# Fitting a minibinder to a PTS EIIA type-2 domain

How can a few helices cover a surface where oily side chains, histidines, exposed backbone and charges of both signs lie close together? This site on a PTS EIIA type-2 domain-containing protein poses that problem: burying nonpolar surface is favorable, but polar groups cut off from water need new partners.

The target sequence is: MNIIFNSSLITLDVDCQTAEQAIERAGELLVKAQLCTDDYVSAMKQVYQNFGAYIVLDNAIAMPHARPEHGAKATGFSIITLKNPIEFGNEDFDPVTVVVAIVSNELDAHVDLIQLIATLIENDLVSVAQRSTTPQSLVNFVEPFIIKNSKGDWRC

The 90-residue starting minibinder is: SAEKILRILLKTLKLYLEMEGSVDPDLIEKFAKAAAEAMLEAIENPGKEQILEVDASNYSEEDREILEAFLRSIERHAAERGGKLRFIIN

This is the structural model for those sequences.
Amino acid sequence: MNIIFNSSLITLDVDCQTAEQAIERAGELLVKAQLCTDDYVSAMKQVYQNFGAYIVLDNAIAMPHARPEHGAKATGFSIITLKNPIEFGNEDFDPVTVVVAIVSNELDAHVDLIQLIATLIENDLVSVAQRSTTPQSLVNFVEPFIIKNSKGDWRC
Amino acid sequence: SAEKILRILLKTLKLYLEMEGSVDPDLIEKFAKAAAEAMLEAIENPGKEQILEVDASNYSEEDREILEAFLRSIERHAAERGGKLRFIIN
Repeated sequence: MNIIFNSSLITLDVDCQTAEQAIERAGELLVKAQLCTDDYVSAMKQVYQNFGAYIVLDNAIAMPHARPEHGAKATGFSIITLKNPIEFGNEDFDPVTVVVAIVSNELDAHVDLIQLIATLIENDLVSVAQRSTTPQSLVNFVEPFIIKNSKGDWRC
Repeated sequence: SAEKILRILLKTLKLYLEMEGSVDPDLIEKFAKAAAEAMLEAIENPGKEQILEVDASNYSEEDREILEAFLRSIERHAAERGGKLRFIIN
């Protein structure tokens, strides 16, 4: 499994006003990196419009995604942090400060990618991302988890 | 914890299945709850295999493939923690 992630897929302190704008900003990184089409970004916004708060997975973090047939080209994810916390509509976990947009072009890769993000959340991704001042510091945190997951090594 | 990772996996599975609108949301929720309970039971009682049947006869091919991928991942997570859990997909 090849999960694409690097500093070009990170933007810190994004200044936006709404959840849809945040999803757009995270999705633009995926498009620029050739992981998906603009149609996929539109699909992620549609999922948010239909299912709202459900994409907020845990305290302060949302994971926009859509089904692969709506324009997925590769497997990877983007991370943005928000300059101002945004209400996504989840009574338990709002406001959101970290948005991780995921995309996968293979069904087995879907589960592995979601499992990776869940593992990162369990290992304080939100706190680390909020404190990061450069994209490279966040890459340094995330990258060891990608190597372990892609090899099928132990996760905790 | 195993519980948080499982919650996120099942929440995401539920969302994928609801995106198409072909599966009754109440049935998805009942299944997600049953799967979570079965995994926790399998971990707590490693000598006994937990078996859950899943009726996927009305699923589209794409929904069925996503369901199978998630269920195999959940079985693997149980096995990694010493549990025995098996989903039978109809």

The binder meets the target mainly through its first and third helices. Every structure and effect described here comes from computational prediction rather than measurement. Each round mutates the parent sequence, meaning the best design so far, and is judged against it.

## Lys11 to Gln and Glu18 to Leu

Do Lys11 to Gln and Glu18 to Leu make this a weaker binder?

No, a stronger one is predicted, and both first-helix mutations are kept. Lys11 rests against target Tyr54 and hydrogen-bonds to the backbone of target Val56; glutamine bonds to the backbone of both. Leu18 retains glutamate's contact with target Phe51 and adds Tyr54. Leucine plausibly suits these aromatic rings better than a charge does, though either mutation could account for the gain.

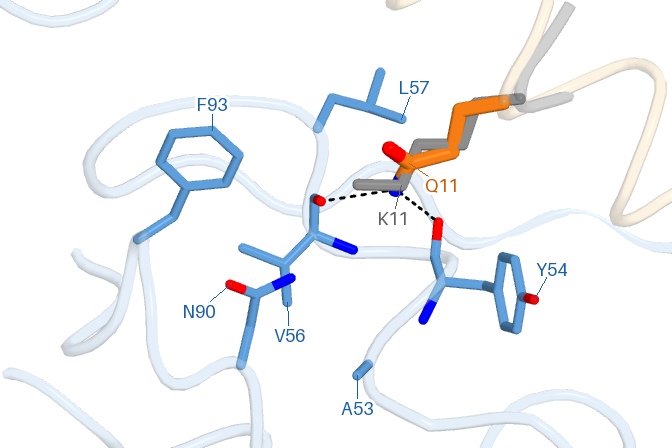
Lys11 to Gln, with the old side chain gray, the new one orange, and target residues including Tyr54 and Val56 blue. Here and below, any dashes link polar atoms that lie close in one sampled model; some don't hold up in repeat predictions, and the text doesn't count them.

## Glu80 to Gln

Is the design a worse binder than the parent sequence after Glu80 to Gln?

No, it is predicted to bind about the same, so Glu80 stays. The glutamate, in the third helix, has no steady partner at this stage. Gln80 hydrogen-bonds through its backbone to target Arg155, without evident benefit.

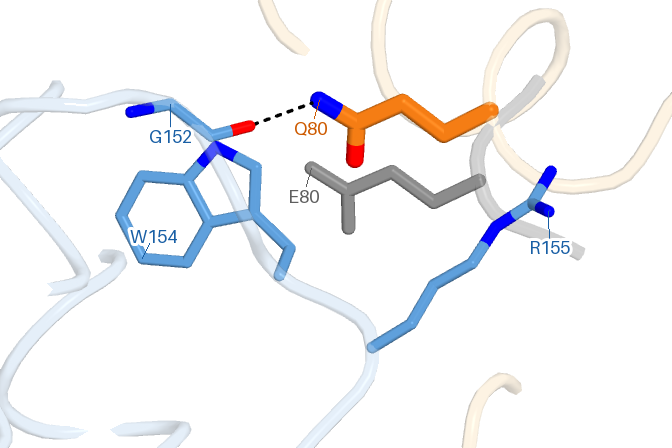
Glu80 to Gln, with target Trp154 and Arg155.

## Ala2 to Pro and Tyr16 to Asp

What impact do Ala2 to Pro and Tyr16 to Asp have on binding strength?

Predicted strength increases, and both join the parent sequence. Binder position 2 makes no lasting contact either way. Tyr16 lies against target His65, Arg67 and His110, whereas aspartate hydrogen-bonds to the histidines. A short carboxylate may suit them well enough to offset a lost salt bridge between binder Asp63 and target Arg67, although the proline could also contribute.

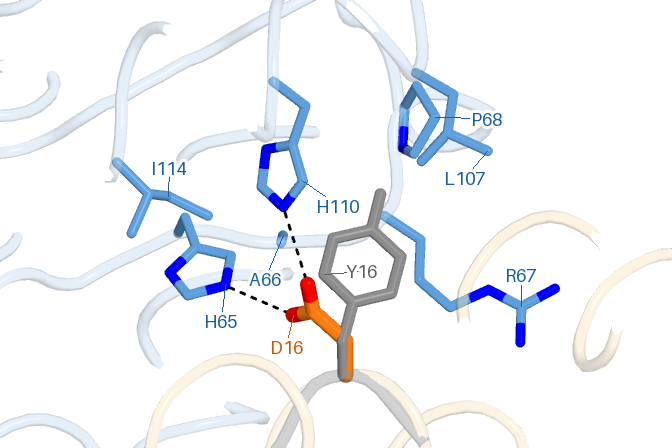
Tyr16 to Asp, with target His65, Arg67 and His110.

## Gln11 to Met and Ala69 to Val

Relative to the parent sequence, would Gln11 to Met and Ala69 to Val be expected to raise or lower binding?

Neither; predicted binding is about the same, and the pair is dropped. Methionine trades glutamine's hydrogen bonds for nonpolar contact with target Leu57. On the third helix, valine keeps alanine's contact with target Leu107 and reaches Val111. The gains and losses may cancel.

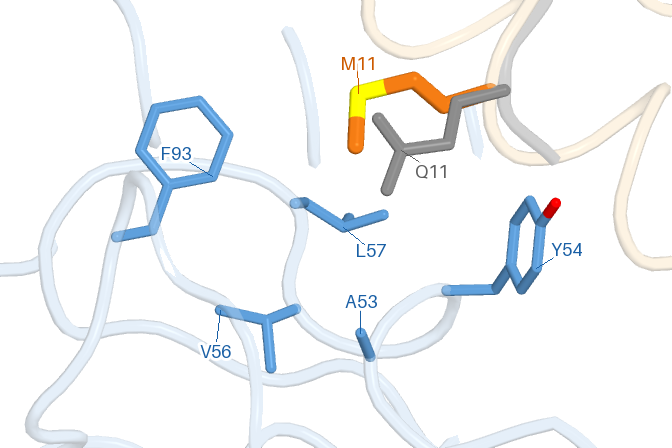
Gln11 to Met, with target Tyr54, Val56 and Leu57.

## Leu15 to Ile and Asp16 to Trp

Tighter or looser binding after Leu15 to Ile and Asp16 to Trp?

Far looser in the prediction, so neither is kept. Isoleucine leaves target Phe51 for Ile55 and His65 while staying against Tyr54. Tryptophan spreads across target Arg67, Pro68, Leu107 and His110 but gives up the hydrogen bonds to the histidines. Added bulk seems a poor replacement for that polar pairing, though the shift at position 15 may also cost.

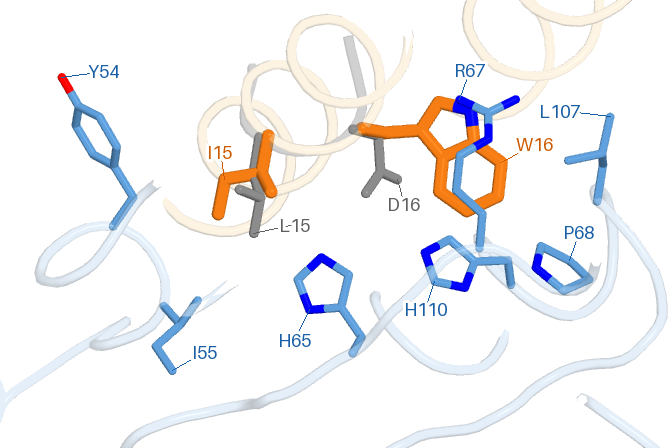
Leu15 to Ile and Asp16 to Trp, with target Tyr54, His65, Arg67 and His110.

## Gln11 to Lys and Asp16 to Glu

Do Gln11 to Lys and Asp16 to Glu compromise binding?

Yes, predicted binding is severely compromised, and the parent sequence stands. Restoring lysine removes the hydrogen bond to the backbone of target Tyr54. Glutamate still bonds to target His65 and His110, but binder Met19 loses touch with His65. The longer acid may disturb the local fit, though its effect cannot be separated from lysine's.

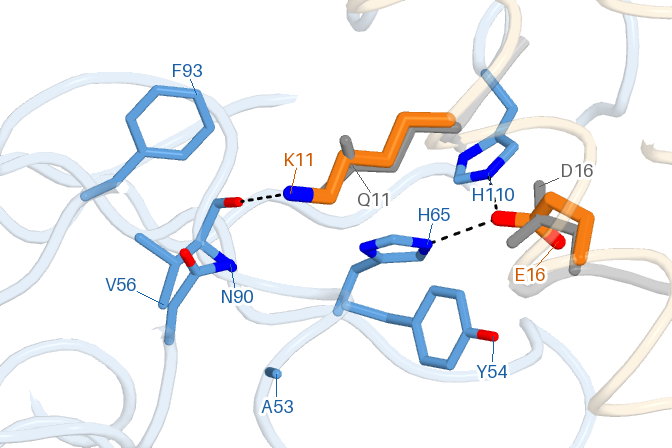
Gln11 to Lys and Asp16 to Glu, with target Tyr54, Val56, His65 and His110.

## Arg81 to Leu

Does Arg81 to Leu make this a weaker binder?

No, it is modelled as a stronger one, and the mutation is carried forward. Neither residue at this third-helix position steadily touches the target, so the contacts do not explain the gain.

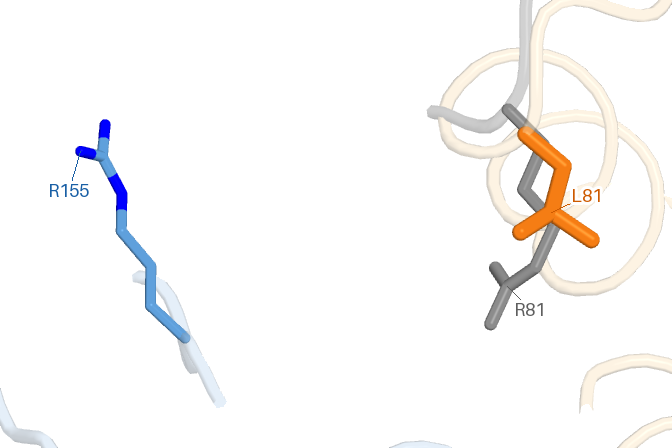
Arg81 to Leu, with target Arg155.

## Ile5 to Tyr and Asp16 to Asn

Does the design bind worse than the parent sequence after Ile5 to Tyr and Asp16 to Asn?

Yes, it is predicted to bind worse, and both are discarded. Ile5 sits against target Ala118 and Glu122; tyrosine meets Gln115 and Ala118, its backbone bonding to Glu122. Asparagine preserves the hydrogen bonds to the target histidines but lacks aspartate's charge. Weaker bonds there, or the bulky ring at position 5, could be responsible.

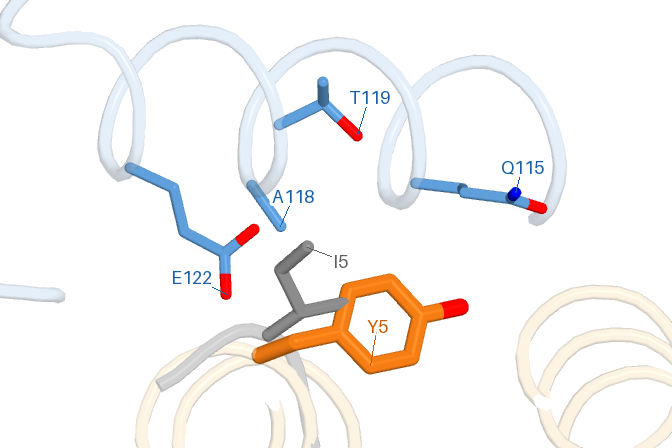
Ile5 to Tyr, with target Gln115, Ala118 and Glu122.

## Ile8 to Asp and Leu9 to His

How do Ile8 to Asp and Leu9 to His affect binding strength?

Computed strength falls sharply, so the parent sequence is unchanged. Ile8 nestles among target Leu57, Ala118 and Ile121. Aspartate loses Ile121 and brings a charge to this oily patch, where shedding water is probably costly. His9 adds target Ile114 to leucine's contact with Gln115, while binder Arg7 and Gln11 lose hydrogen bonding to the target backbone. Either mutation may contribute.

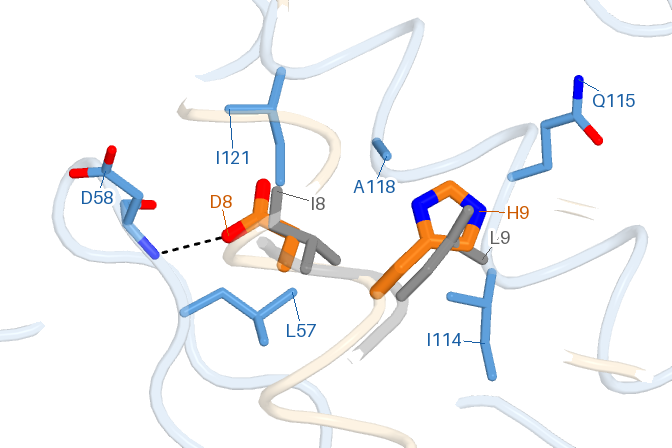
Ile8 to Asp and Leu9 to His, with target Leu57, Ile114, Ala118 and Ile121.

## Ala34 to Ser and Ser73 to Gly

Would Ala34 to Ser and Ser73 to Gly be expected to raise or lower binding?

Raise it, the prediction says, and both are adopted. Binder position 34, in the second helix, has no steady target contact before or after. Gly73 gives up serine's hydrogen bond to target Gln115 and only grazes that residue and Val111. Elsewhere, binder Leu9 reaches target Ile114, binder Phe70 reaches target His110, and binder Arg72 forms a salt bridge with target Asp108. Removing a side chain may let the third helix settle closer.

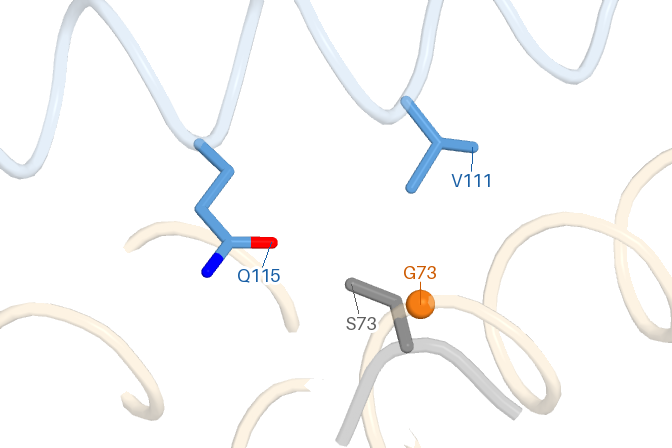
Ser73 to Gly, with target Val111 and Gln115.

## Lys4 to Arg

Is binding tighter or looser after Lys4 to Arg?

Looser, as modelled, so lysine remains. Near the start of the first helix, Lys4 lies along target Asp58 and forms a salt bridge with it. Arginine bridges to both Asp58 and target Glu122 but loses the close packing, which may matter more than the additional charge pairing.

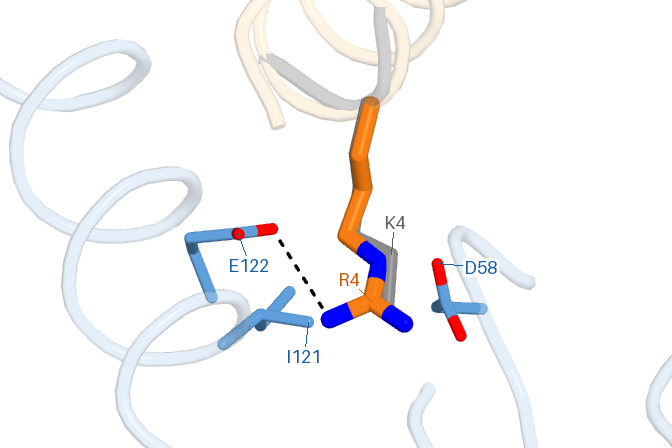
Lys4 to Arg, with target Asp58 and Glu122.

## Asp16 to Glu and Glu20 to Arg

Is binding compromised by Asp16 to Glu and Glu20 to Arg?

Yes, predicted binding weakens, and neither is retained. Glu16 keeps the hydrogen bonds to the target histidines. Arg20 removes an unfavorable closeness of acids at target Glu69, but replaces a salt bridge to target Arg67 with neighboring positive charges. That repulsion is a plausible cost, as is the longer acid at position 16.

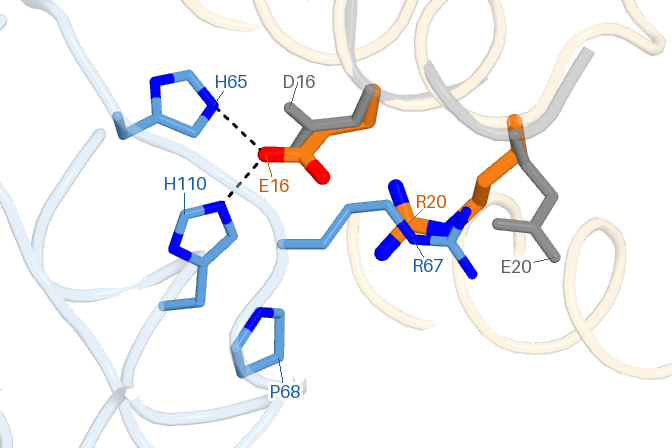
Asp16 to Glu and Glu20 to Arg, with target His65, Arg67 and His110.

## Phe70 to Pro and Arg72 to Glu

Do Phe70 to Pro and Arg72 to Glu make this a weaker binder?

Yes, a far weaker one is predicted, and both are dropped. Phe70 covers target His110, Val111 and Ile114, while proline touches only Val111 and probably distorts the third helix. Glu72 also forfeits the salt bridge to target Asp108.

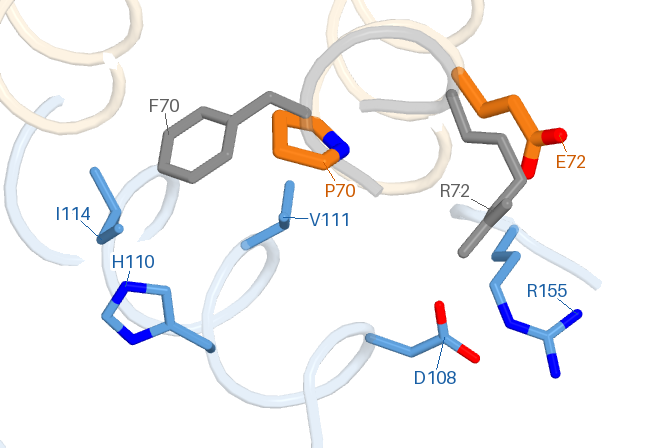
Phe70 to Pro and Arg72 to Glu, with target Asp108, His110, Val111 and Ile114.

## Met39 to Phe and Glu80 to Gln

Is the design a worse binder than the parent sequence after Met39 to Phe and Glu80 to Gln?

No, computed binding is about the same, and the parent sequence stays. Neither residue at position 39, in the second helix, engages the target. Glu80 by now hydrogen-bonds to target Gln115, and glutamine exchanges this for contact with target Trp154, apparently an even trade.

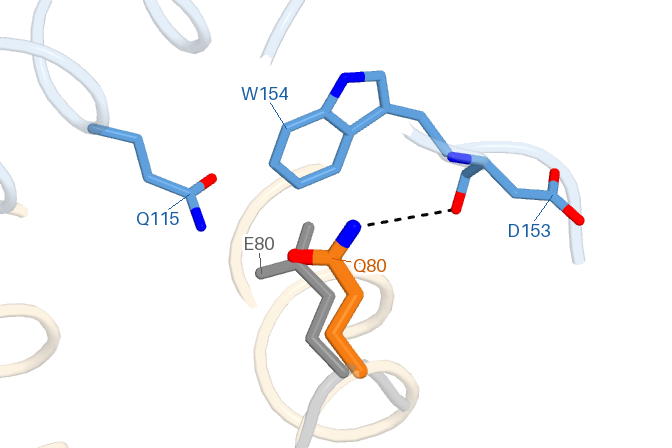
Glu80 to Gln, with target Gln115 and Trp154.

## Ser1 to Gly and Ile66 to Thr

What do Ser1 to Gly and Ile66 to Thr do to binding strength?

Predicted strength decreases, and both are set aside. Gly1 preserves serine's backbone hydrogen bond to target Glu122. On the third helix, Ile66 leans on target Leu107, which the smaller, more polar threonine scarcely reaches, and binder Arg72 loses its salt bridge. These losses seem the likelier cause.

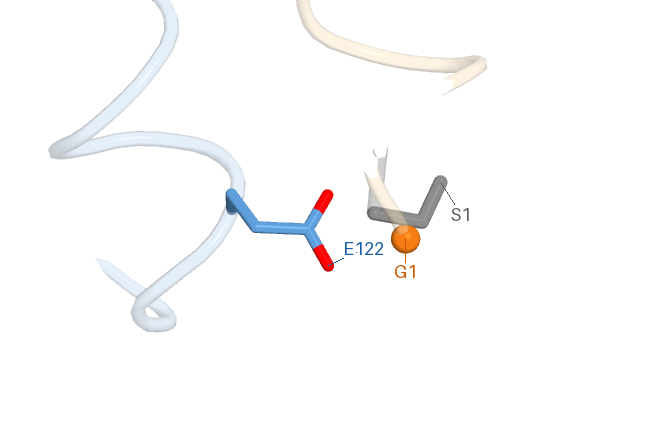
Ser1 to Gly, with target Glu122.

## The resulting design

The best design overall carries Ala2 to Pro, Lys11 to Gln, Tyr16 to Asp, Glu18 to Leu, Ala34 to Ser, Ser73 to Gly and Arg81 to Leu. It is predicted to bind far better than the start, and its interface is modelled with confidence.

Its sequence is: SPEKILRILLQTLKLDLLMEGSVDPDLIEKFAKSAAEAMLEAIENPGKEQILEVDASNYSEEDREILEAFLRGIERHAAELGGKLRFIIN

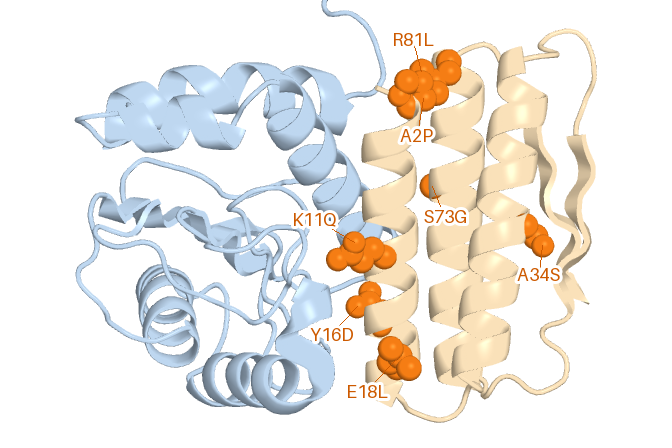
The final complex, with the target pale blue, the binder pale orange, and side chains that differ from the start as orange spheres.

## What does this target want from a binder?

On the binder's first helix, the predictions favor aliphatic side chains at positions 5, 8 and 9, facing target Leu57, Ile114, Ala118 and Ile121, and leucines at 15 and 18 against target Phe51 and Tyr54. Among polar residues, they favor Asp16 at the target histidines, Lys4 at target Asp58 and Glu20 at target Arg67. Binder Gln11 suits the exposed target backbone, though methionine appears tolerable. On the third helix, they favor nonpolar Ile66 and Phe70 over target Leu107, Val111 and Ile114, Arg72 opposite target Asp108, and probably glycine at 73.

The predictions disfavor charge in the oily patch, a positive residue beside target Arg67, arginine at binder position 4, threonine at 66 and proline at 70. Designs with a longer, bulkier or neutral replacement for binder Asp16 also fare worse. Most of these preferences, including that for Asp16, are inferred from paired mutations, so each residue's share remains uncertain.